The target is a ChsH2 rubredoxin-like zinc ribbon domain-containing protein from Sulfolobaceae.

Target sequence: MNLNEIIQTYYEYFNKEKLPYIKCTNCGHVFYYPRAICPKCLSKKLLIMESKGEGEIYSETKFVNEKGQVTIVGLIKLEEGFMIYANILTNRLEDVSMNKKVKVKFKEVIKEQKFPFFTTIS

Starting nanobody, numbered sequentially along the chain: QLQLVESGGGLVQAGGSLRLSCTASGSSFMMGWFRQGPGKEREFVAYIRGYGGSTYYADSVKGRFTISRDNAKNTLYLQMNSLKSEDTAVYYCAAGLRFGFGPFTVWGKGTRVTVSS

A model of the two together, with the target as the first chain:
């Protein structure tokens, strides 16, 4: 499977509200960012997997734009053992901290295309 | 690193046409056009989803503008017909590269379109 096919599969997964990740069948490494070669062992033996979409905040950064709108971006550790950088949605800014439990949610941010966001689990 | 360069902007009379081009240094699954008019926020114009070219338009431009891409040249186009004064804006090419941060993360510098009444 070439890189363009992997990327297309990711976008199709998002529209089905599924969180993809990649598992290397040669060394067992799991990763999120689409690559056609395992970043750990350089094998091309890769499978696209579906995550449960559950994990915890590893680190986070809050950004404020010129309009005062707050955006929260975090490094999320999924239970399957891979990391993702993603937007974090919360009703309460104080709930966003290291080790907080999160689950993926999908939003249609442009017509006909959903993207993953993570929400804190109360 | 993906780079986007717009061209084809200029001054045109209302009712006229222009074709904008955006040359990309590589391919992207999602590409689109946005615009920012005087004193306004940047707004969506049109986008192409995938290499096969599913297209989507803002209601304000539907039927007048046509988005297309040439995958071999890594070039995105916007054919703008029946131009109106409210189409006056800086037009930005955009592409998606990140898989957790919305659809568009790379932007061109823009090309100015002025529609005179």
């Amino acid at each position: 499977m070439n890189l363009n096919e992997i990327i297309q599969t990711y976008y199709e997964y998002f529209n089905k509200e599924k969180l993809p990740y990649i598992k290397c069948t040669n060394c067992g490494h799991v990763f999120y960012y689409p690559r056609a070669i395992c970043p750990k062992c350089l094998s091309k033996k890769l499978l696209i997997m579906e995550s449960k979409g559950e994990g915890e905040i590893y680190s986070e950064t809050k950004f404020v734009n010129e309009k005062g709108q707050v955006t929260i971006v975090g490094l999320i550790k999924l239970e399957e053992g891979f990391m993702i950088y993603a937007n974090i949605l919360t009703n309460r800014l104080e709930d966003v901290s290291m080790n907080k439990k999160v689950k993926v949610k999908f939003k249609e941010v442009i017509k006909e295309q959903k993207f993953p966001f993570f929400t804190t689990i109360s | 690193q993906l780079q986007l360069v717009e061209s084809g902007g200029g001054l045109v009379q209302a009712g006229g046409s222009l074709r904008l081009s955006c040359t990309a240094s590589g391919s992207s699954f999602m590409m689109g056009w946005f615009r920012q008019g005087p004193g306004k926020e940047r707004e969506f114009v049109a986008y192409i989803r995938g290499y096969g070219g599913s297209t989507y338009y803002a209601d304000s431009v539907k039927g007048r503008f046509t988005i297309s891409r040439d995958n071999a040249k890594n070039t995105l186009y916007l054919q703008m017909n029946s131009l109106k004064s409210e189409d006056t804006a800086v037009y930005y090419c955009a592409a998606g590269l990140r898989f957790g941060f919305g659809p568009f993360t790379v932007w061109g510098k823009g090309t100015r379109v002025t529609v005179s009444s």

All structures and changes in binding are computational predictions, and none has been confirmed by measurement.

The first mutant, with M30V, Y56R and F101Y in the binder, is expected to bind more weakly than the starting design. The original side chains meet three target patches: M30 lies against Y11, Q113 and F115, Y56 against K111 and E112, and F101 against V73, Y85 and A86. The mutant cannot be placed reliably, and no single swap can be blamed.

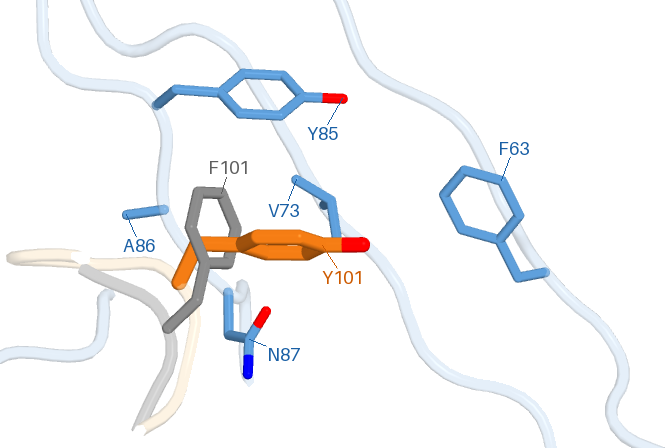
F101Y beside target F63, V73, Y85, A86 and N87, with the old side chain gray, the new one orange and target residues blue. Dashes in these pictures mark polar contacts in a single prediction; some don't hold up in repeat predictions, and the text doesn't count them.

In the starting binder, P103G is predicted to reduce binding. Proline rests on the target's V109, I110 and F115, whereas glycine only grazes V109 and F115. Removing the ring probably costs both hydrophobic contact and loop rigidity.

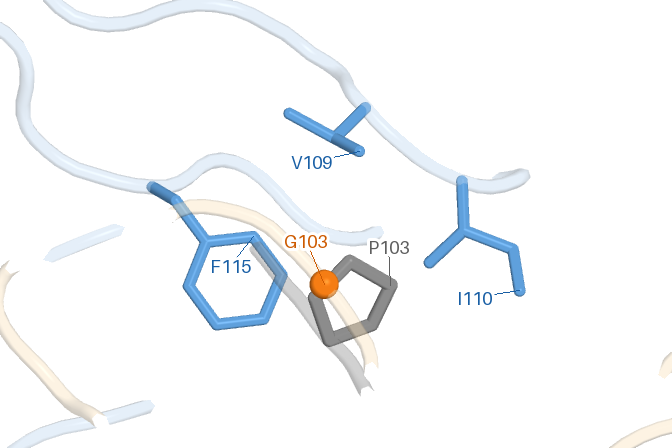
P103G beside target V109, I110 and F115.

With G52T, the modelled interaction suffers relative to the start. The glycine has no lasting target contact and the mutant's placement is uncertain, so contacts do not explain the loss.

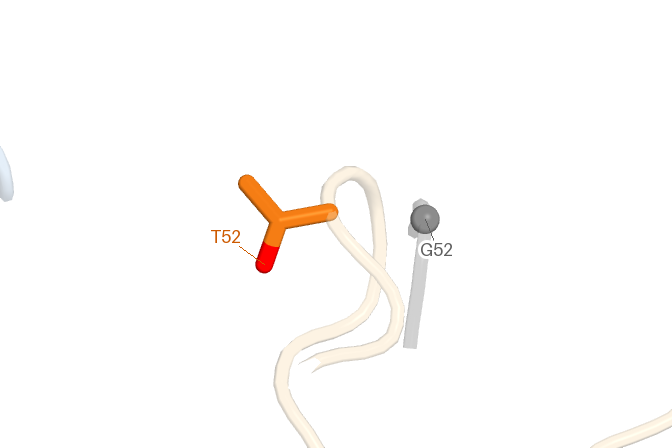
G52T laid onto the earlier design's pose, with no target residue close enough to draw.

Introduced into the starting binder, Y56I improves the predicted affinity. Both side chains lie against target K111 and E112, but the smaller isoleucine may let its neighbors settle closer. Binder F34 now reaches target I110, F44 reaches K111, and R49 hydrogen-bonds to the E112 backbone, although binder M30 leaves target F115 and P103 leaves I110. Y56I is carried forward.

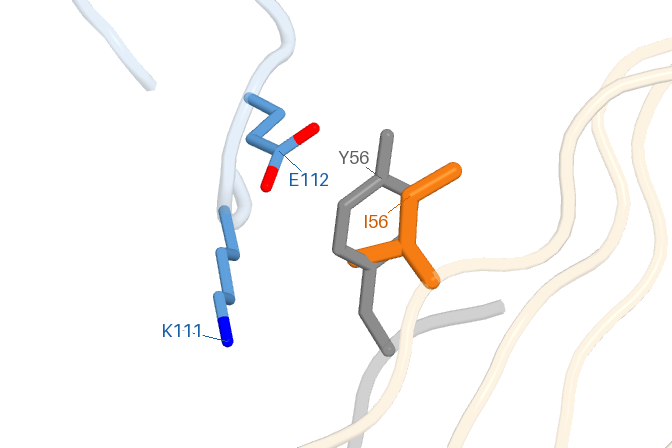
Y56I beside target K111 and E112.

Compared with the best design so far, the binder carrying G50V shows a computed gain in affinity. Neither residue touches the target steadily, so the effect looks indirect. Valine may reshape the loop, since adjacent Y51 gains contact with target L3 and I7. Binder F29 loses target Q8, and binder G100 loses a backbone hydrogen bond to target N87. G50V is kept alongside Y56I.

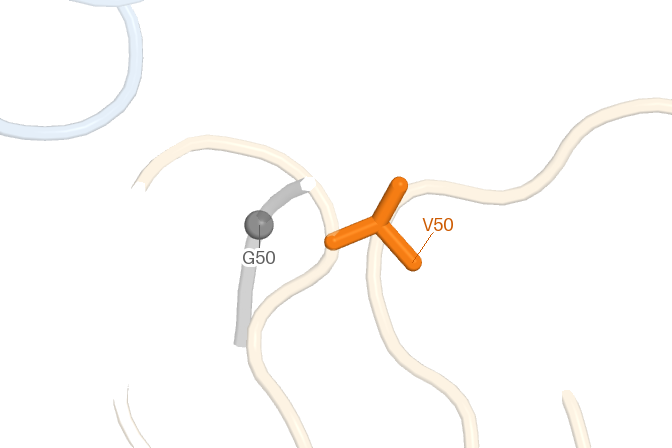
G50V, with the old binder laid onto the new pose and no target residue close enough to draw.

Under Y47R, R49D and F104Y, the predicted affinity moves sharply downward. Binder Y47 and F104 normally cover target I110, while Y47 and R49 supply hydrogen bonds along target K111 to Q113. No dependable pose emerges. An aspartate near target E112 could be repelled, but the swaps' effects cannot be separated.

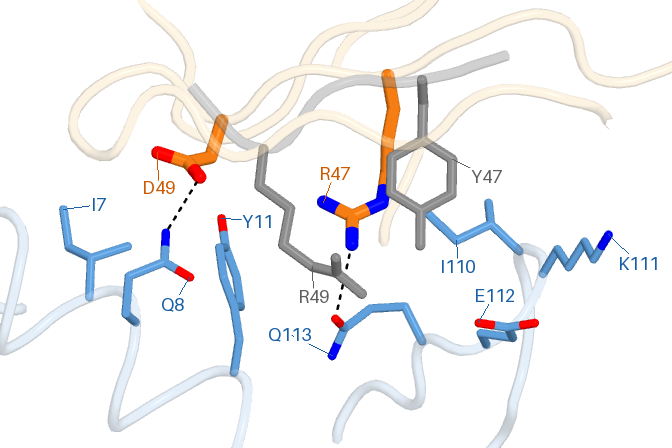
Y47R and R49D beside target I7, Q8, Y11 and I110 to Q113.

The Y47M mutant is expected to bind far more weakly than the best design so far. Methionine still touches target I110 but lacks the hydroxyl that bonds to the K111 backbone. Binder F44 and Y57 also lose K111, and F34 loses I110, suggesting that tyrosine anchors this whole patch.

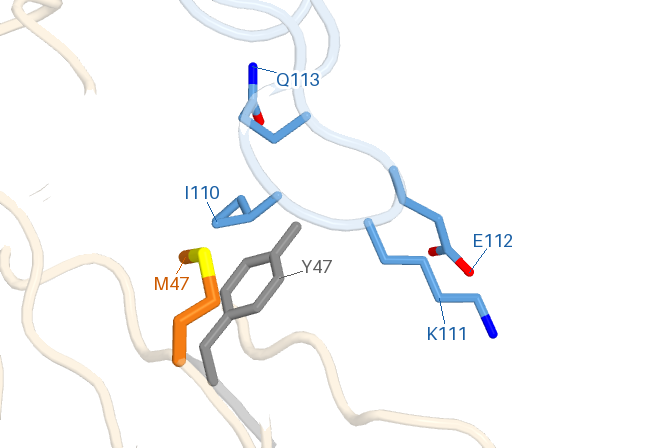
Y47M beside target I110, K111, E112 and Q113.

In this binder, L97T is not expected to alter binding. Neither side chain holds a steady target contact here, which may explain the tolerance. Binder P103 regains target I110, but the swap is not kept.

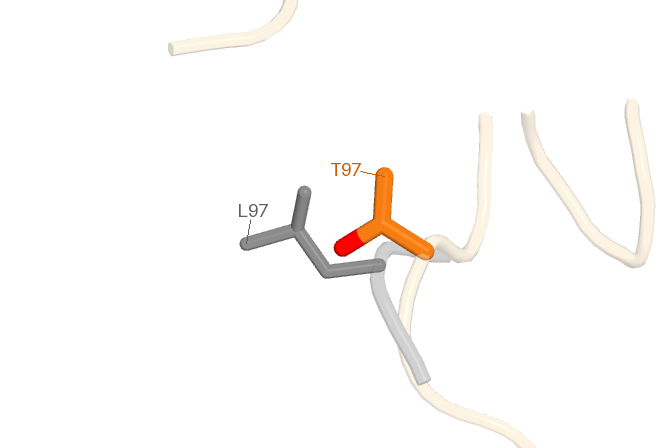
L97T, with no target residue close enough to draw.

The modelled interaction between the target and the G102M mutant is essentially unaffected. Methionine reaches target V109 and F117 where glycine has no stable contact, and binder F101 picks up target N87. The extra contact brings no clear benefit, so the best design so far stands.

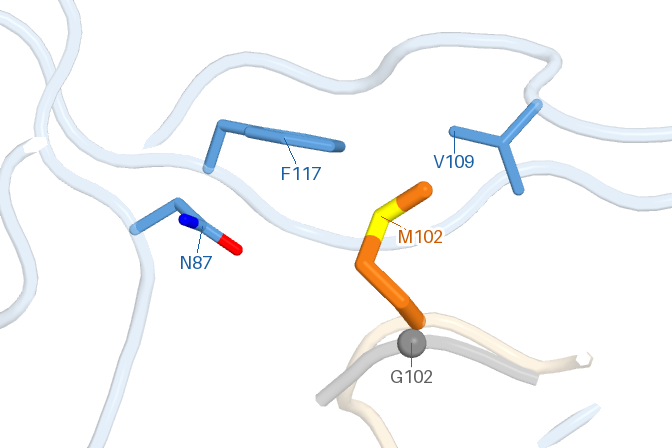
G102M beside target N87, V109 and F117.

Introduced together, Y47F, G52A and F99V severely compromise the predicted affinity. Y47F removes the hydroxyl that bonds to target K111, and G52A alters a residue whose backbone bonds to target N4. F99V shrinks a side chain nestled among target Y10, Y11, F14, Y33 and P34. Any of these could matter, and the mutant has no trustworthy pose.

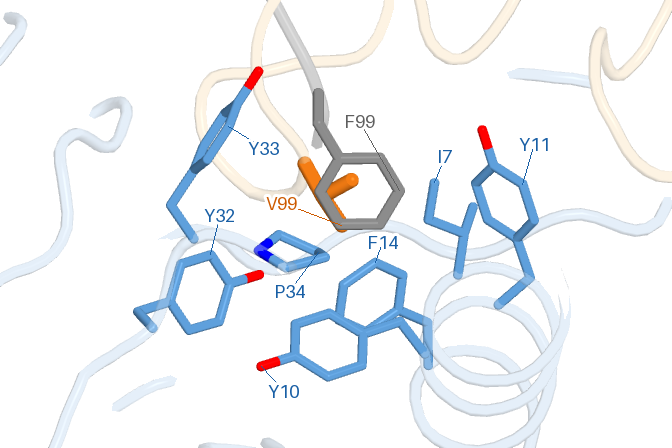
F99V beside target I7, Y10, Y11, F14 and Y32 to P34.

Against the best design so far, the binder carrying F29Y, R49L and G52T shows a computed loss of affinity. Leucine keeps arginine's contact with target Y11 but cannot replace its hydrogen bonds to E112 and Q113, a plausible cause that this mutant does not isolate. Binder position 29 gives up target I7 and only brushes Y11, while position 52 trades its bond to target N4 for contact with Q8.

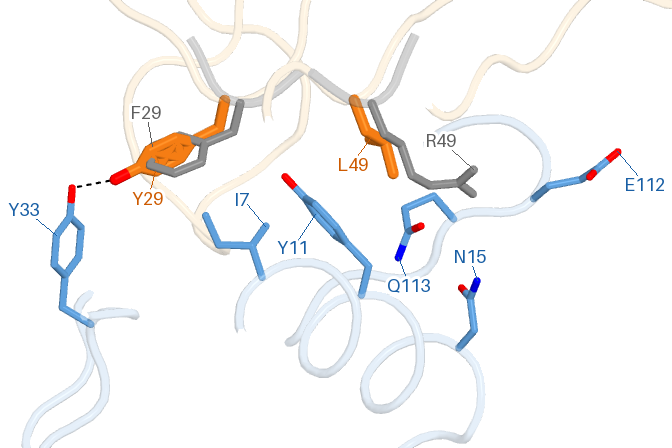
R49L and F29Y beside target I7, Y11, N15, Y33, E112 and Q113.

Under F29Y alone, the expected affinity hardly moves. Either ring lies against target I7. The backbone hydrogen bond to target Y11 disappears, perhaps offset by binder R98 engaging target Y33 and Y85. The best design so far is unchanged.

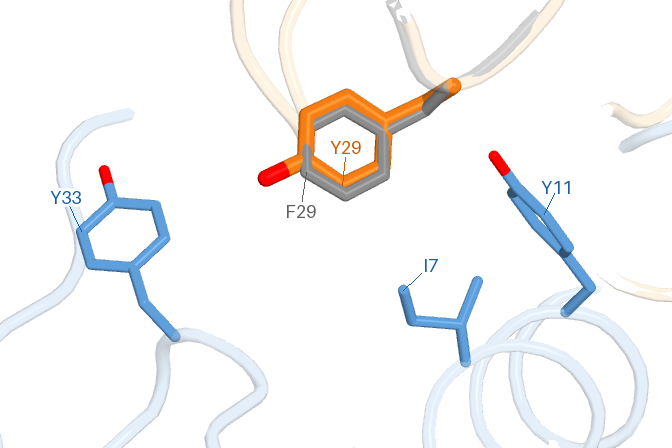
F29Y beside target I7, Y11 and Y33.

The mutant with M30G, R49F and I56Y is predicted to show much weaker binding than the best design so far. It strips away a side chain that touches target Y11, removes arginine's hydrogen bonds to target E112 and Q113, and undoes Y56I. Its placement is unreliable, and each swap's share is unknown.

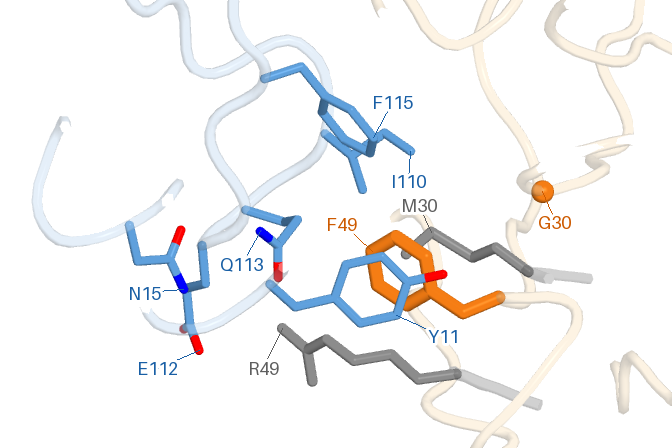
R49F and M30G beside target Y11, N15, I110, E112, Q113 and F115.

In this binder, F99I leaves predicted binding about the same and is not kept. Isoleucine retains target Y10, Y11, F14 and P34, loses Y33, and adds I7 and a backbone hydrogen bond to Y32. This pocket appears to accept hydrophobic bulk without requiring a ring.

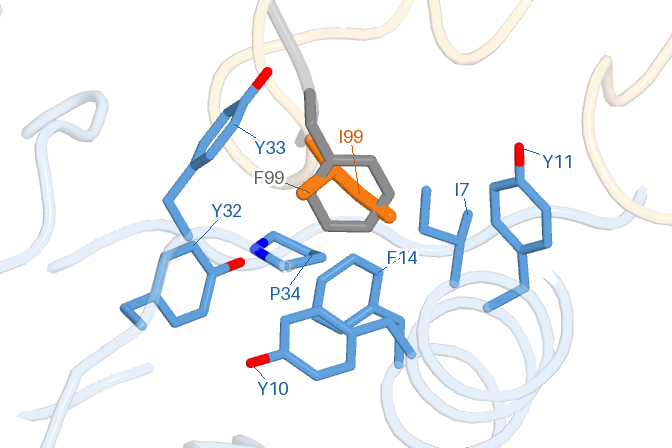
F99I beside target I7, Y10, Y11, F14 and Y32 to P34.

The modelled interaction between the target and the R49N mutant suffers badly, and no convincing pose is found. Arginine lies against target Y11 while bonding to Q113 and the E112 backbone. Asparagine is polar too, but is uncharged and probably too short to span these partners.

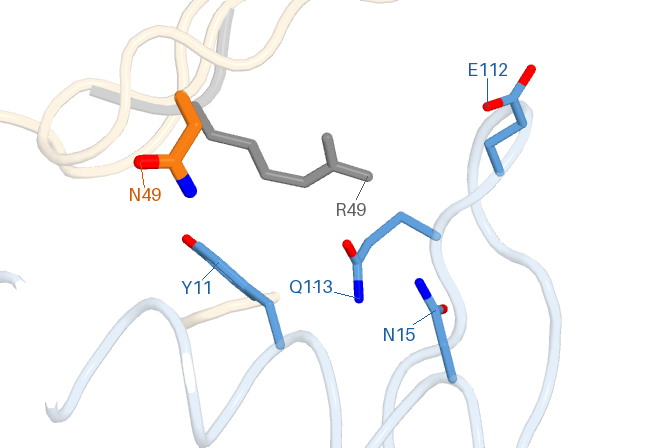
R49N laid onto the earlier design's pose, beside target Y11, N15, E112 and Q113.

Introduced into the binder, M30L, Y47G and G100Y lower the computed affinity. Position 30 shifts from target Y11 to I110 and F115, and position 100 goes from skimming target F115 and P116 to resting on Y85. Glycine at 47 loses both target I110 and the K111 hydrogen bond. That echoes Y47M, though the other swaps may contribute.

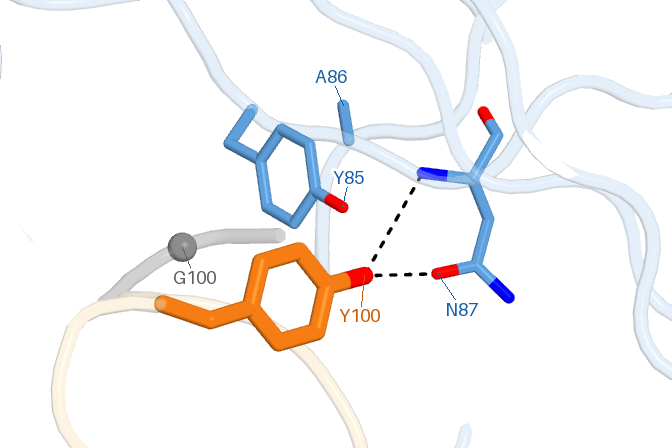
G100Y beside target Y85, A86 and N87, with the old binder laid onto the new pose.

Compared with the best design so far, the binder carrying F29Y, G52T and G102M shows a predicted gain in affinity. Y29 stays on target I7, T52 meets target Q8, and M102 adds target V109 and F117. The backbone hydrogen bond to target N4 passes from binder position 52 to Y51, while binder R98 gains target Y85 and F101 gains N87. Singly, F29Y and G102M are predicted to be neutral, and G52T to be unfavorable in the starting design, so the benefit seems to depend on context. All three swaps are kept.

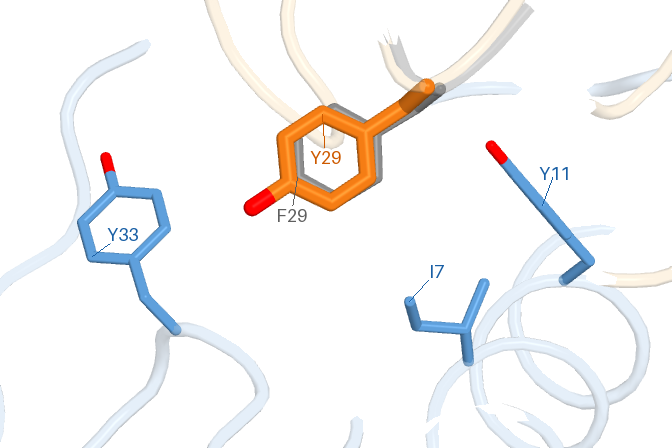
F29Y beside target I7, Y11 and Y33.

The best design overall carries F29Y, G50V, G52T, Y56I and G102M, and is predicted to bind far better than the start, with a confidently modelled interface.

Final sequence: QLQLVESGGGLVQAGGSLRLSCTASGSSYMMGWFRQGPGKEREFVAYIRVYTGSTIYADSVKGRFTISRDNAKNTLYLQMNSLKSEDTAVYYCAAGLRFGFMPFTVWGKGTRVTVSS

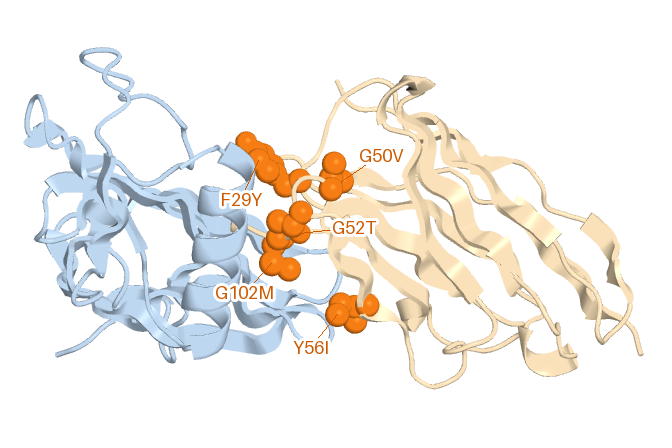
The whole final complex, with the target pale blue, the binder pale orange and side chains that differ from the start as orange spheres.

The predictions favor a binder that grips the target's I110 to Q113 stretch with both hydrophobic contact and hydrogen bonds. That means tyrosine at binder position 47 and arginine at 49, with isoleucine preferred over tyrosine at 56. Binder F34, F44 and F104 surround target I110, and binder D59 forms a salt bridge with target K111.

On the target's N-terminal helix, the predictions favor aromatic residues at binder positions 29 and 51, valine behind them at 50, and phenylalanine or isoleucine at 99. Binder F101 and P103 cover the hydrophobic face of the target's strands. Y29, T52 and M102 are favored as a set.

The swaps to avoid are those that remove the hydrogen-bonding reach of binder positions 47 and 49, or put glycine at 103. A new contact alone is no assurance of better predicted binding.